A binder for this site on the addiction module toxin RelE has to reconcile two kinds of chemistry. Helices and the neighbouring strands present greasy leucine, valine and phenylalanine side chains among acidic and basic ones. Covering the greasy groups is generally favorable, but burying a charge without a partner is costly.

The target sequence is: MELESTPVFDKDVKRLDRSERKLLQELLEKIQQQPEAGKPMEHHANVFSKRTEHRRVVYQVKQQEGKILLLLYKNRDEAYEELRKMKL

The starting binder is a nanobody with this sequence: EVQLAESGGGLVEPGGSLRLSCAASGRMFALLSMGWGRQAPGKQRELVATISFDGDTNYVDSVKGRFTISRDNAKNTVYLQMNSLKPEDTAVYYCNAKSKWLGPAGSDSWGQGTQVTVSS

This is the structural model for those sequences.
């Protein structure tokens, strides 16, 4: 499945340091290989999360389009707050 | 996908310097590996400098010590500083982006190129 991103995700990853960018790349590889192996997000169908030590990628699986939309990369509290604001 | 636009090419004398710029538009720039390739007349395009997403650089021997690749993730821009230019550096220079996740099976993206001519 092809990965896409939102402007929020792009902003979240822009200033990551070198080591965190490497960890994120490894996480995105796992998401692409097994999209539905992530933690399902409550109240949002087809939305999952997968974490590094301090942050998580929240993503939406668009099965009919063959796409995964990367929504955000934030810590737990910020991720839940930001997800509440999104109209999915 | 990623759109790449090169600038900064031109005519320069041997021993001179040029700085190429590549503006990238698109997503996840900070996670892309970037590079510069060149193609001289009658030859295949070759990568001459690369910079990984984490900042590691690599150069072919023919440009090592003379060319410097750098990136500015805040501006979605990659640079190639070319010093001590030689006639054999004459080529069209192309910006390159590589990702495991953009397009089919980790395909490369290339710009349209900028001409560099080193001549006395």
């Amino acid at each position: 499945m092809e990965l896409e991103s939102t402007p929020v995700f792009d902003k979240d990853v822009k200033r990551l340091d070198r080591s965190e960018r490497k960890l994120l790349q490894e996480l995105l590889e796992k998401i692409q290989q097994q999209p539905e192996a992530g933690k399902p997000m409550e109240h949002h169908a087809n939305v999952f999360s997968k974490r590094t030590e301090h942050r998580r990628v929240v993503y939406q699986v668009k099965q009919q389009e063959g796409k995964i939309l990367l929504l955000l990369y934030k810590n737990r509290d910020e991720a839940y707050e930001e997800l509440r604001k999104m109209k999915l | 996908e990623v759109q790449l636009a090169e600038s900064g090419g031109g005519l320069v004398e041997p021993g001179g310097s040029l700085r190429l710029s590549c503006a990238a538009s698109g997503r996840m720039f900070a996670l892309l590996s970037m590079g510069w390739g060149r193609q001289a007349p009658g030859k295949q395009r070759e990568l001459v400098a690369t910079i990984s997403f984490d900042g590691d650089t690599n150069y072919v021997d023919s440009v090592k010590g003379r060319f410097t690749i750098s990136r500015d993730n805040a501006k979605n821009t990659v640079y190639l500083q070319m010093n001590s230019l030689k006639p054999e550096d004459t080529a069209v220079y192309y910006c390159n982006a590589k990702s495991k996740w953009l397009g089919p099976a980790g395909s490369d993206s290339w710009g349209q190129g900028t001409q560099v001519t080193v001549s006395s």

Residues are numbered sequentially along each chain, with no antibody scheme. Each reported effect rests on a computed assessment of a predicted interface, so neither structures nor outcomes are measured. All substitutions are in the nanobody, whose binding loops are CDR1, CDR2 and CDR3. Each variant is built on and compared with the reference, the best design so far, which at first is the starting nanobody.

Q: What does Leu102→Arg do in CDR3?

A: Computed binding goes up, and this variant becomes the reference. Leu102 has no steady contact, whereas arginine grazes target Glu2 and Leu3. A positive charge near Glu2 may help, although no salt bridge appears. The binder's Trp101 also gains a hydrogen bond between its backbone and that of target Leu3, while CDR1 trades some contacts for others.

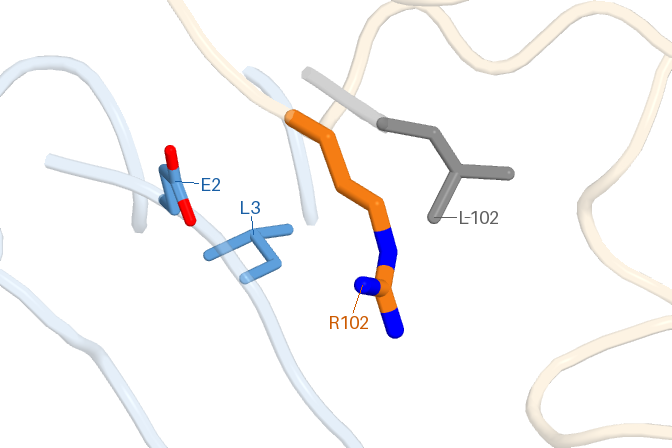
Leu102→Arg near target Glu2 and Leu3, with the old side chain in gray, the new one in orange and target residues in blue. Dashes in these pictures mark polar contacts in a single prediction; the text follows the consensus of the predictions, so the two can differ.

Q: How does Met28→Tyr/Leu31→Ile/Phe53→Asn fare?

A: Computed binding goes down sharply, so the reference stays. In the reference, CDR1's Met28 lies along target Leu3, Glu4 and Ser5, and Leu31 covers target Phe9 and Leu28. CDR2's Phe53 rests on target Arg21 and Gln25. The variant cannot be placed reliably on the target. Changing shape or polarity at all these packing positions may be too much, but no single substitution can be blamed.

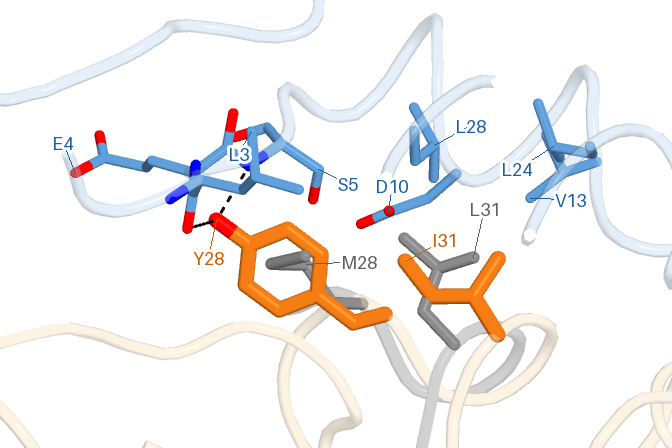
Met28→Tyr and Leu31→Ile, with target residues including Leu3, Ser5, Leu24 and Leu28.

Q: What about Leu31→Tyr/Phe53→Leu?

A: This pair also sends computed binding far down and is dropped. No trustworthy arrangement of the complex emerges, so there are no new contacts to read. Tyrosine may be too bulky or polar for the spot Leu31 fills against target Phe9 and Leu28, but the simultaneous change at binder position 53 leaves that unproven.

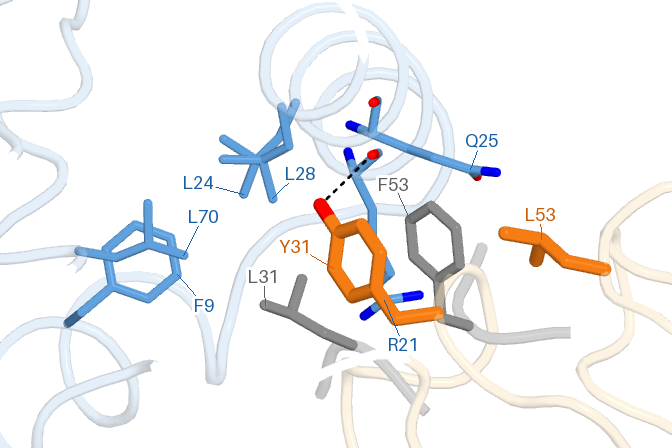
Leu31→Tyr and Phe53→Leu, with target Phe9, Arg21, Leu24, Gln25 and Leu28.

Q: What follows from Met28→Tyr/Leu31→Tyr/Gly103→Arg?

A: Computed binding goes down by a wide margin, and the reference is unchanged. Again the variant's position on the target is uncertain. CDR3's Gly103 only skims target Glu2, whereas Met28 and Leu31 pack against the target, so crowding by the tyrosines is a plausible cause. Losing glycine's flexibility could also matter.

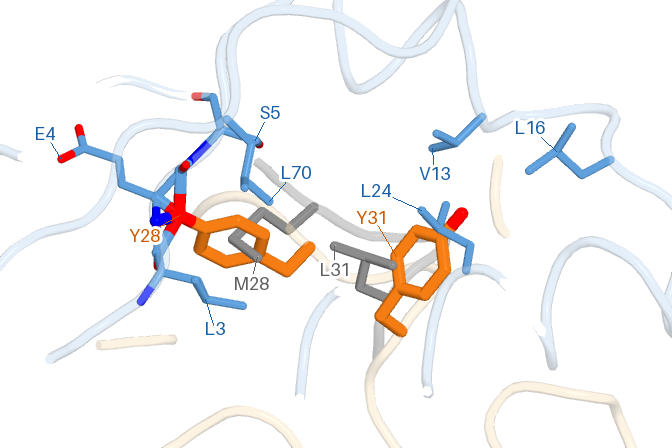
Met28→Tyr and Leu31→Tyr, with target residues including Leu3, Ser5, Val13 and Leu24.

Q: What is the effect of Arg27→Gln/Leu31→Met in CDR1?

A: Computed binding goes up, making this the new reference. Arg27 touches target Pro7 and forms a salt bridge with target Asp10. Glutamine instead lies against target Glu4 and Ser5 and hydrogen-bonds to the Ser5 backbone. Met31 exchanges leucine's contacts for target Arg21, Leu24 and Gln25, perhaps because an unbranched, flexible chain fits along that helix. Binder Met28 takes over target Phe9, and binder Asp54 gains a salt bridge with target Lys22. The two substitutions share the credit.

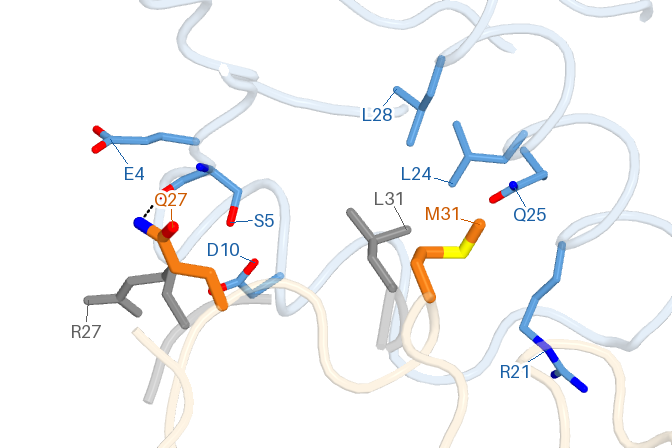
Arg27→Gln and Leu31→Met, with target residues including Glu4, Ser5, Asp10, Arg21 and Leu24.

Q: How does the design respond to Met31→Asn/Phe53→Glu?

A: Computed binding goes down steeply, and neither substitution is kept. In the reference, both residues lay nonpolar surface against the target helix around Arg21 and Gln25. The variant has no dependable placement. Glutamate might seem a match for target Arg21 and Lys22, but these polar replacements probably sacrifice packing that charge cannot restore.

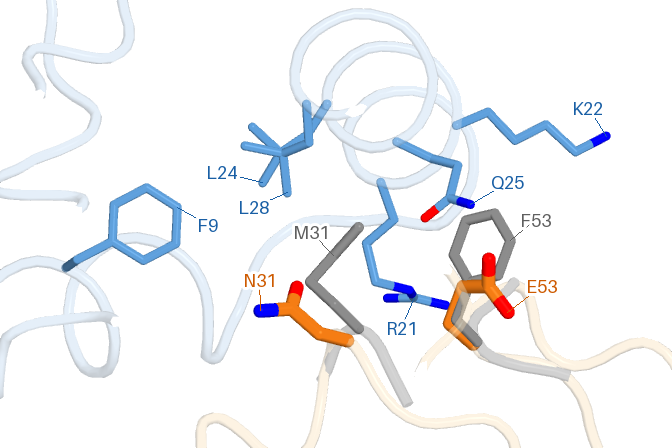
Met31→Asn and Phe53→Glu laid onto the earlier design's pose, with target residues including Arg21, Lys22, Leu24 and Gln25.

Q: What happens with Phe53→Val/Gly55→Glu/Trp101→Phe?

A: Computed binding goes up, and all three pass into the new reference. Val53 keeps the backbone hydrogen bond to target Arg21 and the packing on Arg21 and Gln25, letting go of Lys22. Gly55 hardly reaches the target, but Glu55 leans on target Arg18 and forms a salt bridge with Arg21, while binder Asp56 loses its bridge to Arg18. In CDR3, Phe101 retains tryptophan's contacts with target Leu3, Leu28 and Glu29, leaves Gln25, and adds a backbone hydrogen bond to Gln32. The new charge pair is an attractive explanation, though this variant does not isolate it.

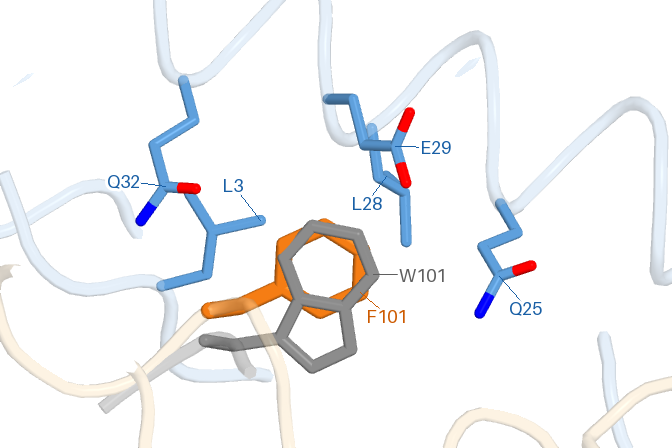
Trp101→Phe, with target Leu3, Gln25, Leu28, Glu29 and Gln32.

Q: Where does Asp54→Tyr/Phe101→Trp lead?

A: Computed binding goes down, so the reference stands. Asp54 sits against target Arg18 and Lys22. Tyrosine touches Lys22 and Gln25 and makes a backbone hydrogen bond to Arg18, but removes a negative charge from a basic neighbourhood. Trp101 regains target Gln25, while binder Met28 slips off target Leu3 and Phe9. Either the lost charge or the extra bulk could be responsible.

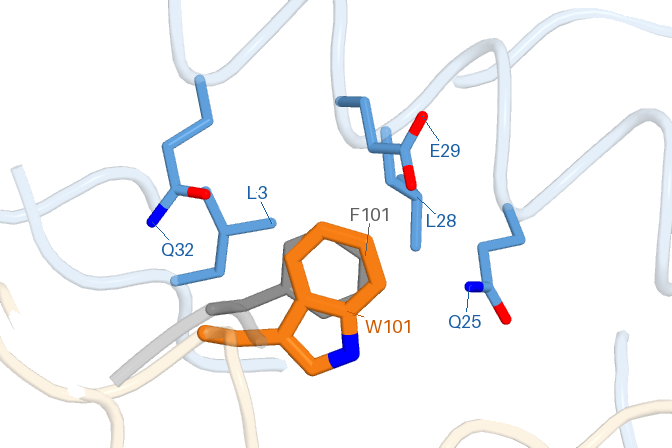
Phe101→Trp, with target Leu3, Gln25, Leu28, Glu29 and Gln32.

Q: What comes of Met31→Leu/Val53→Phe/Lys100→Gly?

A: Computed binding goes down a long way, and the variant is set aside. Leu31 touches target Phe9 and Leu24, covering less of the helix than methionine, while Phe53 recovers target Lys22. In CDR3, Gly100 makes a backbone hydrogen bond to target Gln25 but gives up lysine's salt bridge with Glu29. Binder Phe101 also loses its backbone pairing with target Leu3. Leu31 and Phe53 both occur in earlier references, which casts suspicion on the glycine without singling it out.

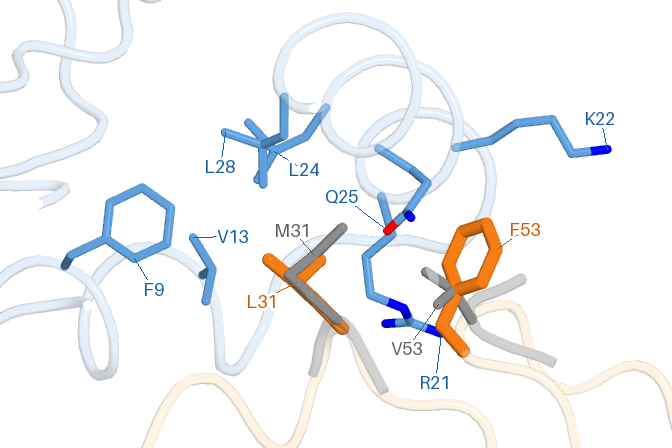
Met31→Leu and Val53→Phe, with target residues including Phe9, Arg21, Lys22, Leu24 and Gln25.

Q: How does Gly26→Tyr/Gln27→Arg in CDR1 compare?

A: Computed binding goes down heavily, and the reference holds. Gly26 brushes target Asp10, and tyrosine finds no lasting contact. Arg27 keeps the hydrogen bond to the backbone of target Ser5 and restores the salt bridge with Asp10, but lacks glutamine's packing on Glu4 and Ser5. Binder Met28 loses its contacts with target Leu3 and Asp10, and binder Ala30 leaves target Val13. The loop seems to sit less well despite the added salt bridge.

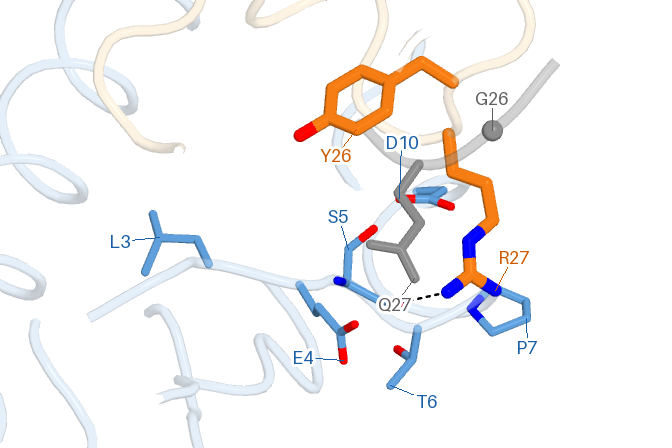
Gly26→Tyr and Gln27→Arg, with target residues including Glu4, Ser5, Pro7 and Asp10.

Q: What does Met28→Tyr/Ala30→Glu/Val53→Asp do?

A: Computed binding goes down greatly, and nothing is carried forward. In the reference, Met28 covers target Leu3, Ser5 and Phe9, Ala30 meets Val13, and Val53 rests on Arg21 and Gln25. No credible complex is predicted for the variant. Acids at nonpolar packing positions may pay dearly for shedding water, and the tyrosine may add crowding.

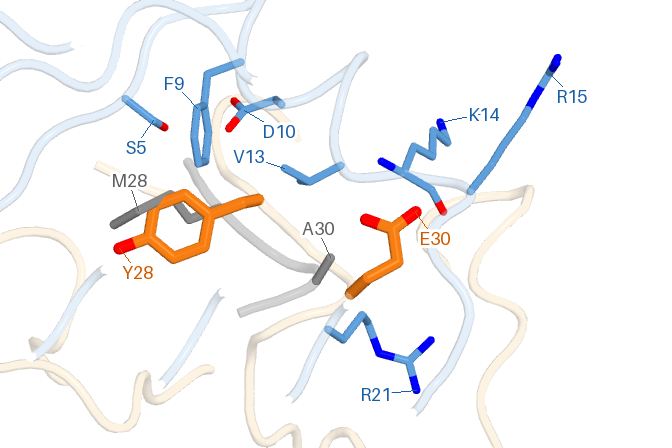
Met28→Tyr and Ala30→Glu, with target residues including Ser5, Phe9, Asp10 and Val13.

Q: And Arg102→Ile on its own?

A: Computed binding goes down, so arginine stays. Arg102 now packs against target Glu2, whereas isoleucine only glances off Glu2 and Leu3. Binder Phe101 also loses its hydrogen bond to target Gln32. Together with the earlier leucine comparison, this suggests that a long, positive side chain suits this acidic edge better than a branched, greasy one.

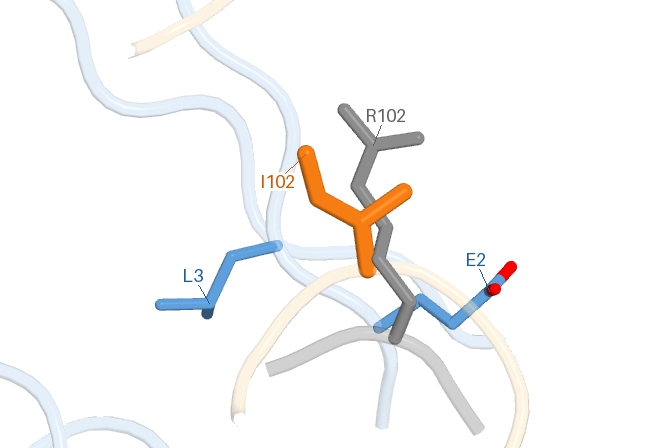
Arg102→Ile, with target Glu2 and Leu3.

Q: What is the result of Ala30→Leu/Val53→Ile?

A: Computed binding goes far down, and both substitutions are discarded. Leu30 keeps target Val13 and reaches Arg21. Ile53 keeps its backbone hydrogen bond to Arg21 but stops packing on it, and binder Met31 loses target Leu24. The larger side chains may crowd Arg21, though these modest shifts do not fully explain so large a drop.

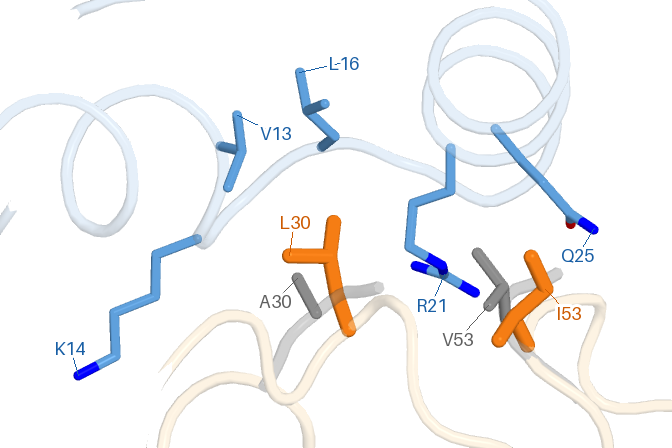
Ala30→Leu and Val53→Ile, with target residues including Val13, Arg21 and Gln25.

Q: How does Gly26→Tyr/Met31→Ser/Phe101→Tyr turn out?

A: Computed binding goes down sharply, leaving the reference in place. The prediction settles on no convincing complex. Serine is probably too small and polar to replace Met31 across target Arg21, Leu24, Gln25 and Leu28. Tyr101 would also add a hydroxyl to a ring that lies on target Leu3 and Leu28, and Tyr26 could restrict CDR1. These effects cannot be separated.

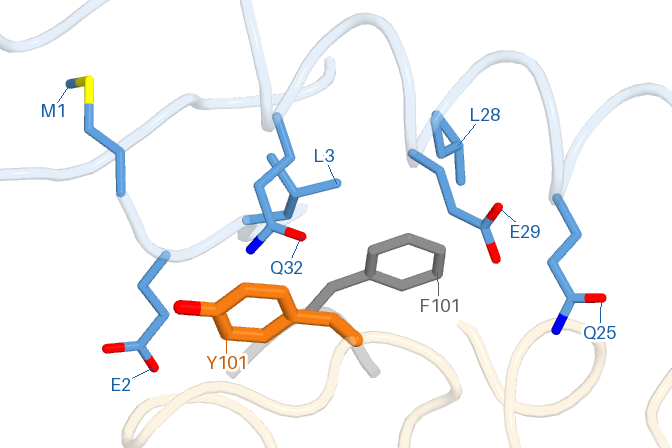
Phe101→Tyr laid onto the earlier design's pose, with target residues including Leu3, Leu28, Glu29 and Gln32.

Q: What does Phe101→Met do alone?

A: Computed binding goes down, and phenylalanine is retained. Methionine preserves the backbone hydrogen bonds to target Leu3 and Gln32 and still touches Leu3 and Leu28, but misses Glu29. Binder Met31 also loses target Leu28. A flat, rigid ring probably fills this space between strand and helix better than a flexible chain.

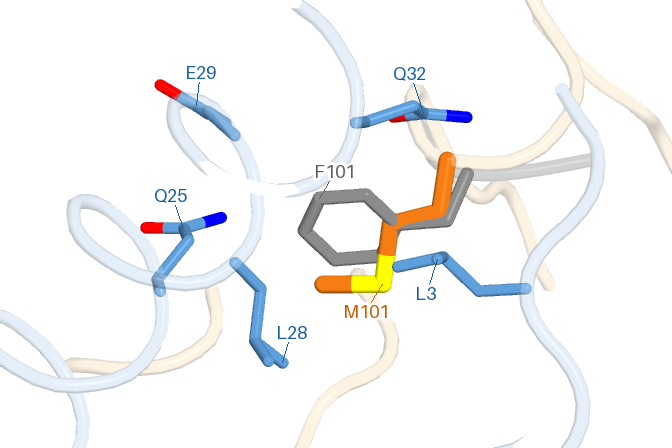
Phe101→Met, with target Leu3, Gln25, Leu28, Glu29 and Gln32.

Q: What about Glu55→Asn in CDR2?

A: Computed binding goes down steeply, so glutamate remains. The shorter, neutral asparagine still hydrogen-bonds to target Arg21, but the salt bridge and the packing on target Arg18 are gone. Binder Met28, Met31 and Arg102 lose contacts too. This single change shows that the position matters, most likely through charge and reach.

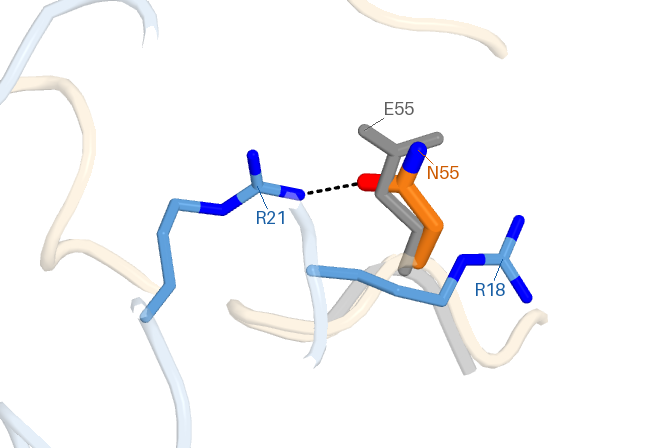
Glu55→Asn, with target Arg18 and Arg21.

Q: What is the outcome of Met31→Arg/Phe101→Lys/Arg102→Lys?

A: Computed binding goes down by a large margin, and the variant is not kept. Its placement is too uncertain to give contacts. Met31 and Phe101 both cover target Leu28 in the reference, so the likely problem is putting charges on that greasy surface. Lys102 preserves a positive charge, but its own effect is unknown.

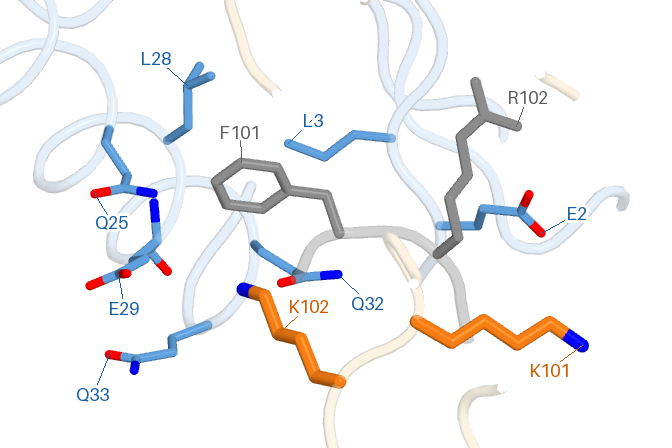
Phe101→Lys and Arg102→Lys laid onto the earlier design's pose, with target residues including Glu2, Leu3, Leu28 and Glu29.

The best design overall carries Arg27→Gln/Leu31→Met/Phe53→Val/Gly55→Glu/Trp101→Phe/Leu102→Arg. Its computed binding is far above that of the starting nanobody, though its predicted interface is only moderately confident.

The final sequence is: EVQLAESGGGLVEPGGSLRLSCAASGQMFAMLSMGWGRQAPGKQRELVATISVDEDTNYVDSVKGRFTISRDNAKNTVYLQMNSLKPEDTAVYYCNAKSKFRGPAGSDSWGQGTQVTVSS

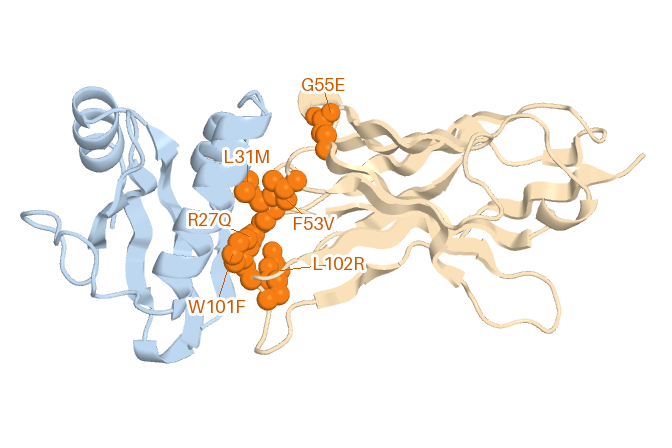
The whole final complex, with the target in pale blue, the binder in pale orange and the side chains that differ from the start as orange spheres.

The predictions favor a nonpolar centre with closely fitted side chains. Binder Met28 covers target Leu3 and Phe9, Met31 spans the helix from Arg21 to Leu28, and the Phe101 ring lies across Leu3 and Leu28. Small binder residues, Ala30 and Val53, suit the spots at target Val13 and Arg21. Backbone hydrogen bonds tie binder Gln27 to target Ser5 and binder Phe101 to target Leu3.

Around that centre, they favor complementary charges: binder Glu55 and Asp54 facing target Arg18, Arg21 and Lys22, binder Lys100 facing target Glu29, and binder Arg102 beside target Glu2. Single substitutions support Glu55, Phe101 and Arg102, while the other preferences rest on contacts and combined changes. On that less certain evidence, the predictions argue against tyrosine at binder positions 26, 28 and 31, enlarging positions 30 and 53 together, and putting charged or small polar side chains into the nonpolar centre.